# Side-chain changes in a minibinder against an IrrE N-terminal-like domain

The target is an IrrE N-terminal-like domain-containing protein from unclassified Caudoviricetes.

Target sequence: MVKSEIKDTLKEHNISICFFDGNELNREGFFVPSLDTVFVNNLLPEKDFDRVILHELGHIKHSKYSYDFLSTKLENEANRFMIKKLLNQYLEKIDIAEFNIVQFAKANKLNTLCDEAMIQDELKKILSK

Starting binder sequence: MIDLKEEIEILRFLLRSWARAIVYYEKYKAGSPSGRATLAWLKASYDEAEAALPRVIAEYEAQ

The two are predicted to dock like this:
């Protein structure tokens, strides 16, 4: 249920998730409207990620300014394009049955810089061809 | 929710953080396809924030 609400809101508003280095900024998370991105502190326990993301998304869903953020979604298409190319290259090397998103992110040094939801979305597109 | 003044400070933080990561990746990680892909992502992210900053500043100052 919680993850479903996150995915629904991300898709509806084309919002990205990104992690930041918690050693450099002492905040749990925040939404940057000009980037259409929720940033999450990478030092948080994994059990806290959904709570922090949902909190920031709650502000977006109730804000009239969320409509304005849809206009910047084209700026995120380059990131999706990069992820798509990395996935295609990676899947040429390994059996799809052995694919693991955590291993993919680690192998490409994306585990603190990359939106896992975006990776999953692009993977689904590749596999549904 | 952050206000415009706070958004400006956060954008400046992101620019500094990503600039350091870009320098590191250009120097130590650009020898591999995965390192180059991450570098391209970092540069795209930096460019987006760099373009956004003056727009947010202008919006803040217009109030």
């Amino acid at each position: 249920m919680v993850k479903s609400e996150i995915k629904d809101t991300l898709k509806e508003h084309n919002i990205s998730i990104c992690f930041f280095d918690g050693n450099e900024l002492n905040r749990e998370g925040f939404f940057v409207p000009s980037l259409d991105t929720v940033f999450v502190n990478n030092l948080l326990p994994e059990k806290d990620f959904d709570r922090v993301i949902l909190h920031e998304l709650g502000h977006i869903k109730h804000s009239k300014y969320s409509y304005d953020f849809l206009s910047t979604k084209l700026e995120n298409e380059a990131n999706r394009f990069m992820i798509k190319k990395l996935l295609n290259q990676y899947l040429e090397k390994i059996d799809i049955a052995e694919f693991n998103i955590v291993q993919f992110a680690k192998a490409n040094k994306l585990n603190t810089l990359c939106d896992e939801a975006m990776i999953q979305d692009e993977l689904k597109k590749i596999l549904s061809k | 929710m952050i206000d415009l003044k706070e958004e400006i400070e956060i954008l400046r933080f992101l620019l500094r953080s990503w600039a350091r990561a870009i320098v590191y990746y250009e120097k130590y990680k650009a020898g591999s396809p995965s390192g180059r892909a991450t570098l391209a992502w970092l540069k795209a992210s930096y460019d987006e924030a760099e373009a956004a900053l003056p727009r947010v500043i202008a919006e803040y100052e217009a109030q």

All structures and outcomes described here are computed, with no laboratory measurement behind them.

## The binder's helices

The first variant carries F13->H, in helix 1 of the binder, where phenylalanine rests against the target's loop residues E24 and L25. In terms of predicted binding, this variant is severely impaired, and it has no reliable placement on the target. Histidine is smaller and more polar, so it probably covers this partly hydrophobic surface less well.

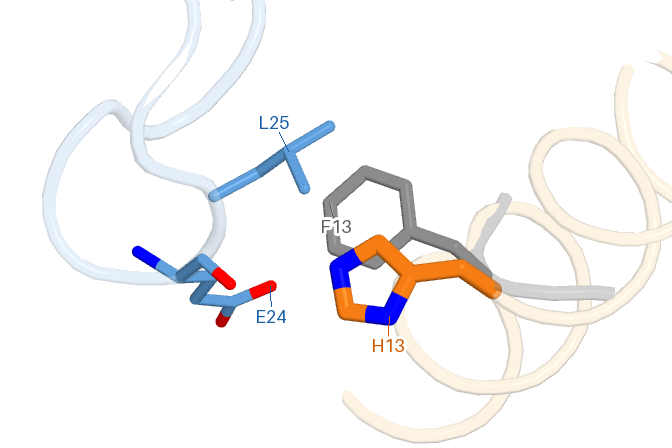
F13->H beside target E24 and L25, with the old side chain in gray, the new one in orange and target residues in blue. Dashes in these pictures mark polar contacts in a single prediction; a bond that most other predictions lack is treated as absent in the text.

The binder's S34, in helix 2, has no consistent contact with the target. The main feature of S34->V is that it leaves the predicted interaction about where it was. Valine finds no lasting partner either, which suggests that the position lies outside the interface. The parent sequence, the best design so far, keeps its serine.

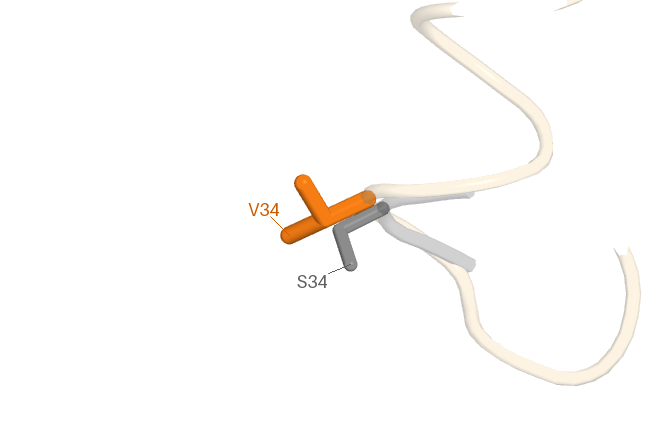
S34->V, with no target residue near enough to be drawn.

W18->I replaces a helix 1 tryptophan that lies against target F39, a strand residue. In silico, the mutation should lower affinity sharply, and the complex is no longer modelled with confidence. Exchanging a broad ring for a short branched chain may disturb local packing in this parent, although that does not establish a need for the ring itself.

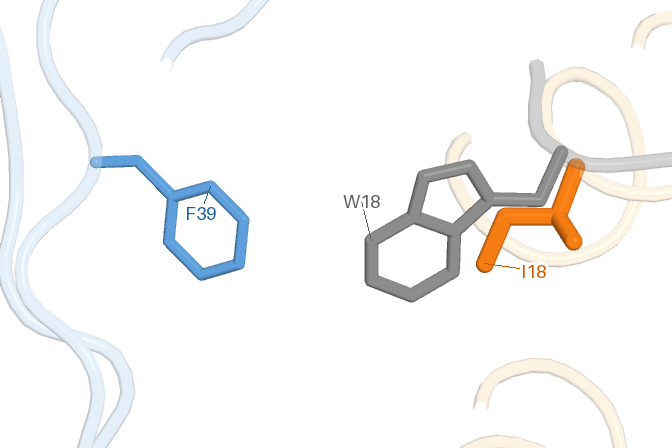
W18->I near target F39.

## Around the target's S34 and L35

The next variant combines R20->E and A52->I. Binder R20, in helix 1, forms a salt bridge with target E24, while A52, in helix 2, only grazes target S34 and L35. With both mutations applied, binding is expected to go down, and the binder's position becomes uncertain. Glutamate could repel E24 and isoleucine could crowd its neighbours, but their effects cannot be separated.

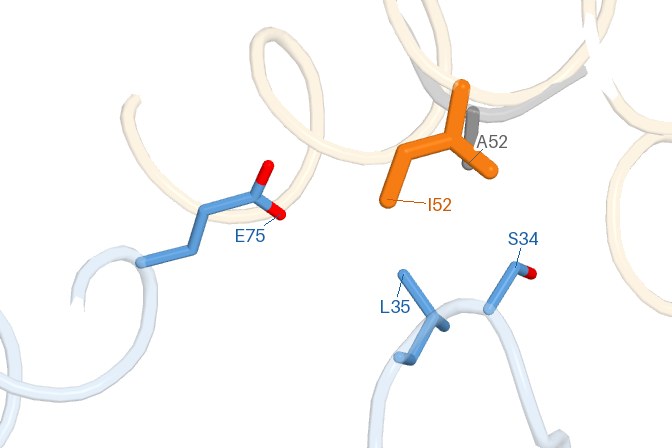
A52->I with target S34, L35 and E75.

L11->A shortens a helix 1 leucine that contacts target L35, and the accompanying A37->G alters a helix 2 residue with no regular target partner. Following these mutations, the target is predicted to be bound far less well than by the parent sequence, with no dependable arrangement of the chains. Alanine offers little hydrophobic surface and glycine tends to loosen helices, so either could be responsible.

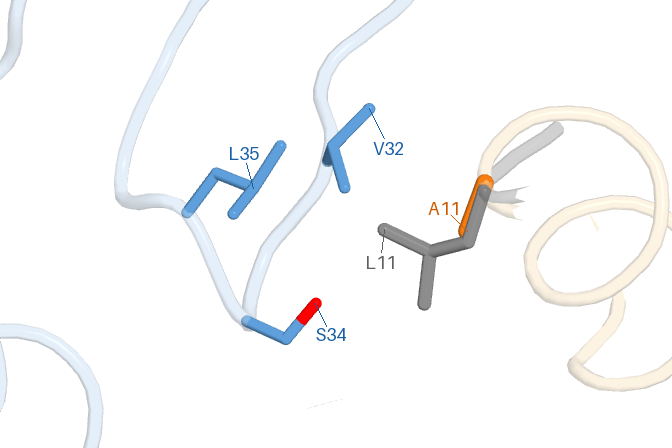
L11->A with target V32, S34 and L35.

A49->L enlarges a helix 2 alanine at the fringe of target L35. Computed binding is greatly impaired, and no convincing complex emerges. Although leucine suits a hydrophobic neighbour chemically, there may be too little room for it here.

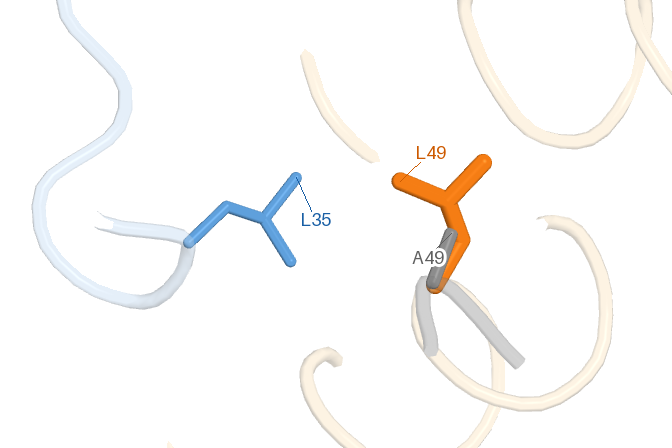
A49->L beside target L35.

E7->R changes a helix 1 glutamate that lies against target V32 and P33 and hydrogen-bonds to both the side chain and backbone of target S34. This mutation markedly weakens the predicted interaction and leaves the binding geometry unresolved. Arginine is longer, oppositely charged and a hydrogen-bond donor, so it is unlikely to reproduce the contacts of a carboxylate.

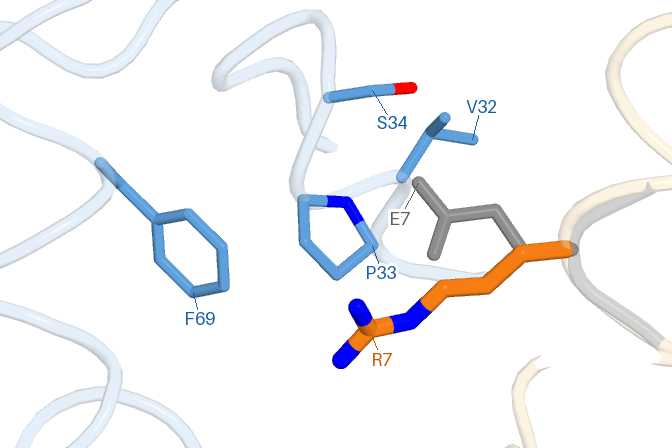
E7->R with target V32, P33, S34 and F69.

## Helix 1 opposite the target's E24 and L35

F13->W returns to the binder phenylalanine that meets target E24 and L25. In silico, it should raise affinity. Tryptophan retains both contacts, reaches target F20 and hydrogen-bonds to E24. Elsewhere, binder M1 gains contact with target H62, while binder L4 touches target K64 and binder E7 forms a salt bridge with it. Indole probably suits this mixed surface because it combines a large hydrophobic face with a hydrogen-bond donor, whereas histidine offers polarity without the area. This variant becomes the parent sequence.

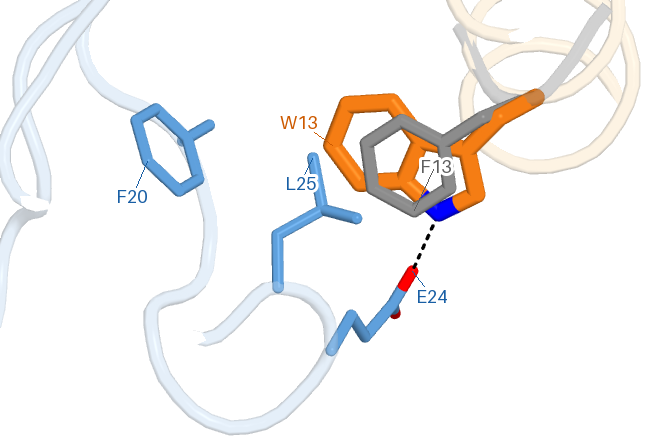
F13->W with target F20, E24 and L25.

L11->F and R20->V together replace the binder's leucine against target L35 and its arginine paired with target E24. When both are applied, predicted binding falls steeply and the binder cannot be placed reliably. Phenylalanine may fit poorly in the leucine's space, while valine cannot form a salt bridge and is less favorable in a helix. Neither explanation is tested alone.

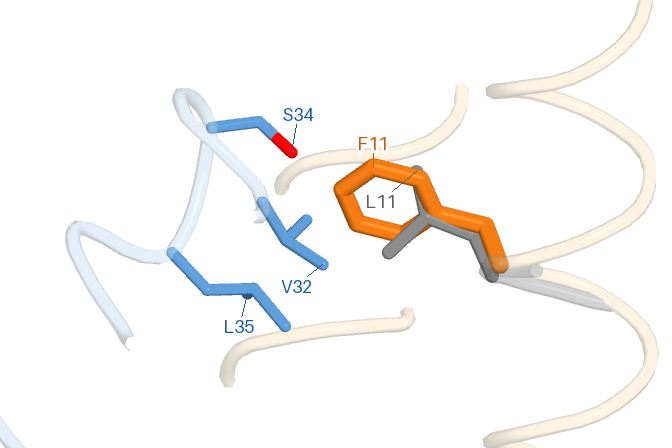
L11->F with target V32, S34 and L35.

## The amino terminus and the adjoining helix

D3->F removes an aspartate in the binder's amino-terminal loop that sits near the like charge of target D68. After this mutation, the target is expected to be bound much more weakly than by the parent sequence. Phenylalanine lies against D68, the binder shifts, and its M1 loses contact with target H62 and K64 as well as a backbone hydrogen bond to target E75. The bulky ring appears to displace the terminus, outweighing any relief of repulsion.

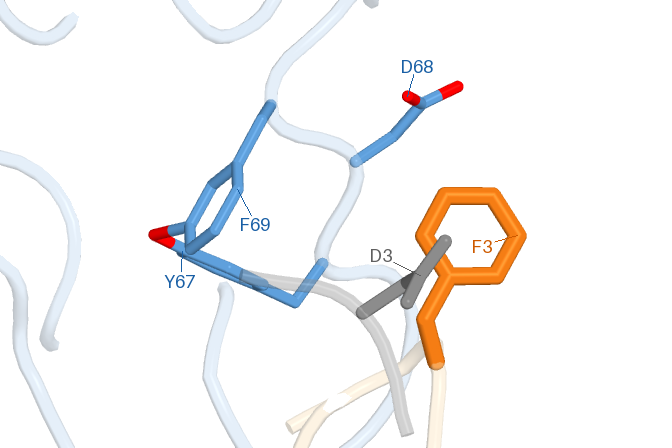
D3->F with target Y67, D68 and F69.

W13->F is next paired with S17->K. Binder W13 engages target F20, E24 and L25, and S17, a helical turn away, just brushes E24. In modelled binding, the variant is heavily impaired. Lysine forms a salt bridge with E24, but position 13 loses F20 and its hydrogen bond, and binder M1 parts from target H62 and K64. Binder D3 also moves away from target D68. Reversing the favorable tryptophan mutation probably contributes, leaving lysine's own effect unknown.

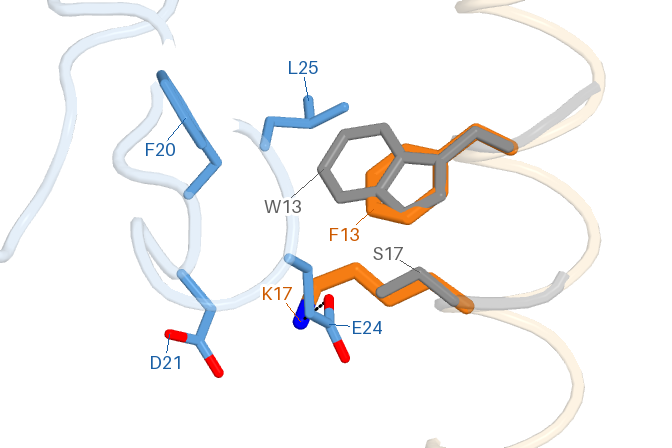
W13->F and S17->K with target F20, D21, E24 and L25.

Another variant joins M1->L to L11->K. Binder M1 lies against target H59, H62, K64 and Y67, and its backbone hydrogen-bonds to H59, Y67 and E75; binder L11 meets target L35. The pair greatly weakens the predicted interaction, and no trustworthy complex is obtained. A charge facing L35 is a plausible cause, though branched leucine may also fit the methionine's site badly.

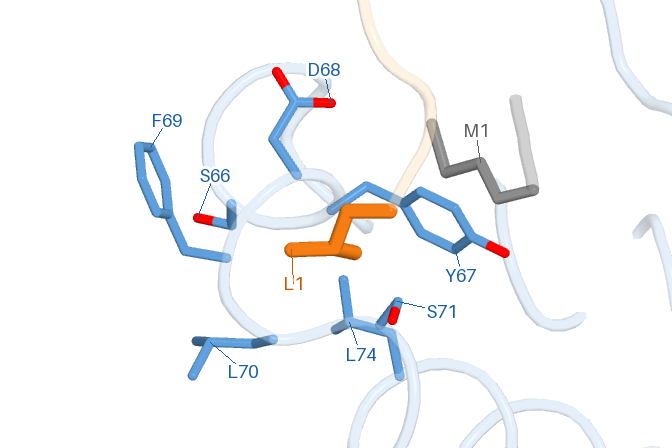
M1->L with nearby target residues, including Y67, D68, F69 and L74.

M1->Q changes only that terminal methionine, with its contacts around target H59, Y67 and E75. By computation, it should lower affinity. Glutamine still touches H59 and Y67 and hydrogen-bonds to H59, but the contacts with H62, K64 and E75 disappear, as does one between binder Q63 and target Y65. A polar chain of similar length seems to seat the terminus less well.

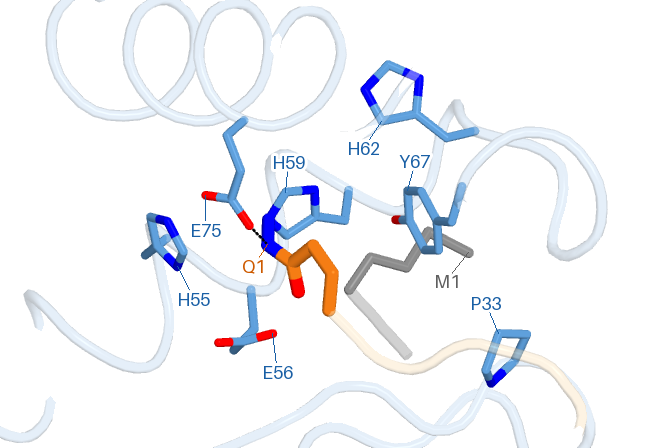
M1->Q with surrounding target residues, including H59, H62, Y67 and E75.

L14->V shortens the helix 1 leucine that rests on target F39. With this mutation, binding is predicted to drop substantially. Valine still touches F39, and binder A49 now meets target L35, but binder M1 loses target K64 and E75, and the salt bridge from binder E7 to K64 breaks. The shorter chain may change how the helix sits, with consequences as far away as the terminus.

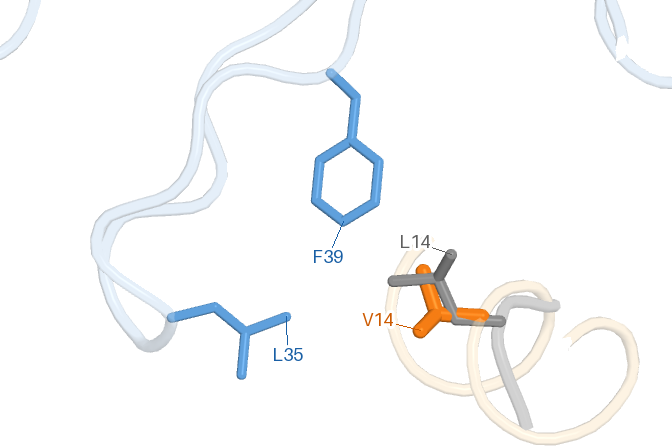
L14->V with target L35 and F39.

D3->T revisits the binder aspartate near target D68. Following this mutation, the target is predicted to be bound better than by the parent sequence. Threonine makes only light contact with target Y67 and D68. It probably removes the repulsion without the disruptive bulk of phenylalanine, and it is carried forward.

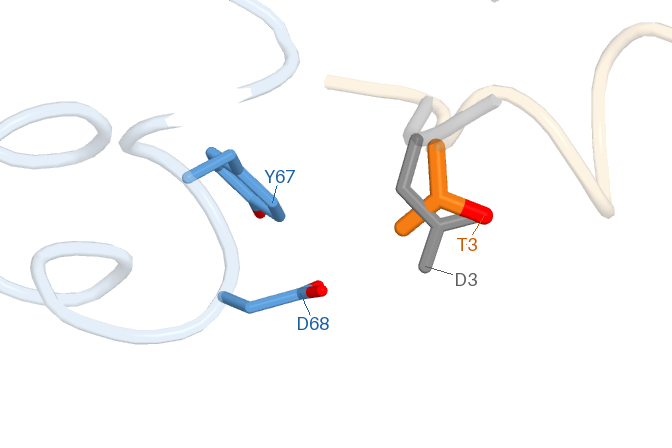
D3->T with target Y67 and D68.

M1->G and S17->R are introduced together. In the current parent, binder M1 touches target H59, H62, S63, K64 and Y67 and makes a backbone hydrogen bond to E75, while binder S17 skims target E24. Predicted binding is improved. Glycine gives up the side-chain packing, but its backbone hydrogen-bonds to target R27, H59 and E75. Arginine lies along E24 and takes over the salt bridge from binder R20, and binder Q63 gains a hydrogen bond to target D68. A flexible terminus and a better-placed positive charge may each help, but neither can be credited alone. Both enter the parent sequence.

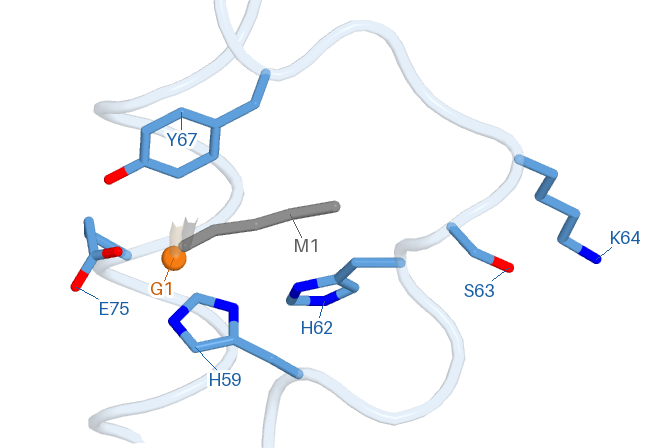
M1->G with target H59, H62, S63, K64, Y67 and E75.

## Around the target's V32 and F39

I2->L and W18->D alter the binder's loop residue against target V32 and its tryptophan against target F39. The notable point is that the predicted interaction is essentially unchanged. Leucine touches both target F30 and V32, aspartate has no persistent target partner, and the E24 salt bridge passes from binder R17 back to R20. Given the large loss with W18->I, either leucine compensates or this parent depends less on the tryptophan. Neither mutation is retained.

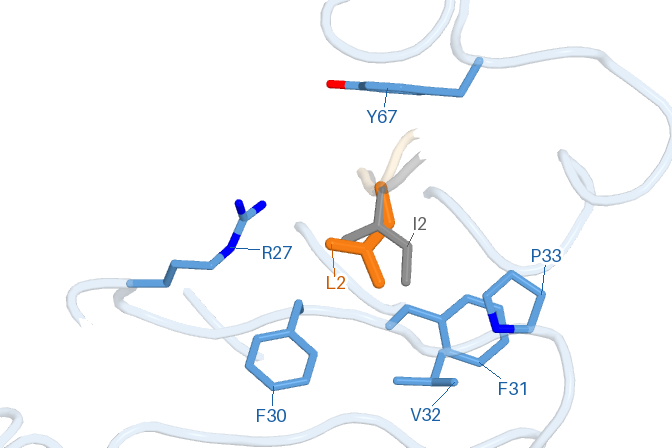
I2->L with nearby target residues, including F30, V32 and P33.

E7->Q is combined with A52->T. Binder E7 touches target V32 and hydrogen-bonds to the side chain and backbone of target S34, while binder A52 lies at the edge of target S34 and L35. In silico, the pair should reduce affinity considerably. Glutamine preserves the glutamate's contacts and threonine settles against S34, so the contacts do not explain the loss. Both the missing charge and the added bulk remain possible causes.

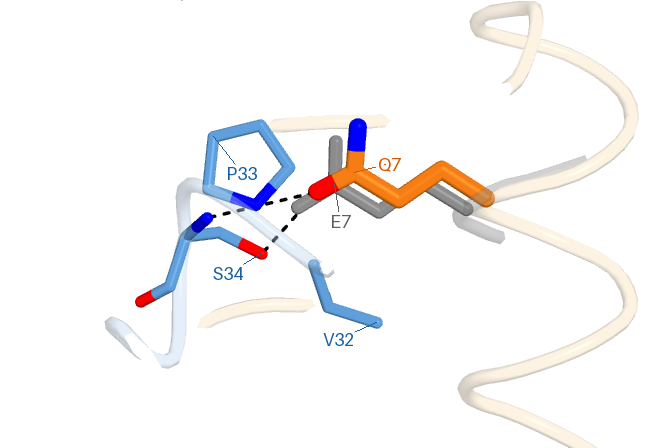
E7->Q with target V32, P33 and S34.

## The interface as a whole

The best design carries M1->G, D3->T, F13->W and S17->R. Its interface is modelled with confidence, and its predicted binding is far better than that of the starting design.

Final binder sequence: GITLKEEIEILRWLLRRWARAIVYYEKYKAGSPSGRATLAWLKASYDEAEAALPRVIAEYEAQ

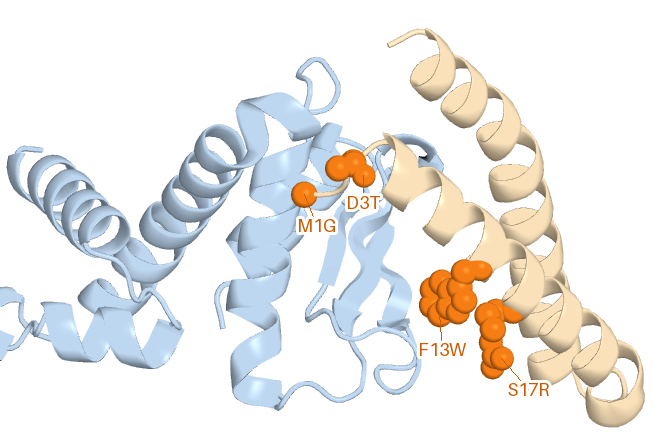
The final complex, with the target in pale blue, the binder in pale orange and the side chains that differ from the start as orange spheres.

The predictions favor a binder whose first helix presents closely fitted hydrophobic side chains: I10 to target F30, L11 to target L35, L14 to target F39, and W13 to target F20, E24 and L25. Tryptophan is the best of the residues tried at 13, and valine is a poor substitute at 14. Every replacement of L11 fares badly, though always alongside another mutation. Binder W18 also covers target F39, but its importance seems to depend on context. In helix 2, W41 and E48 meet target C18 and L35 and remain untested.

Among polar contacts, the models favor glutamate at binder position 7 for target S34 and an arginine at 17 or 20 for target E24, with binder E6 paired to target R27 from start to finish. At the terminus, they favor a small, uncharged residue at 3 and, at least alongside R17, a glycine at 1 whose backbone reaches target R27, H59 and E75. They argue against negative charge or a bulky ring beside target D68, glutamine at binder position 1, arginine at 7, and enlargement of the alanine at 49 or, less certainly, the one at 52.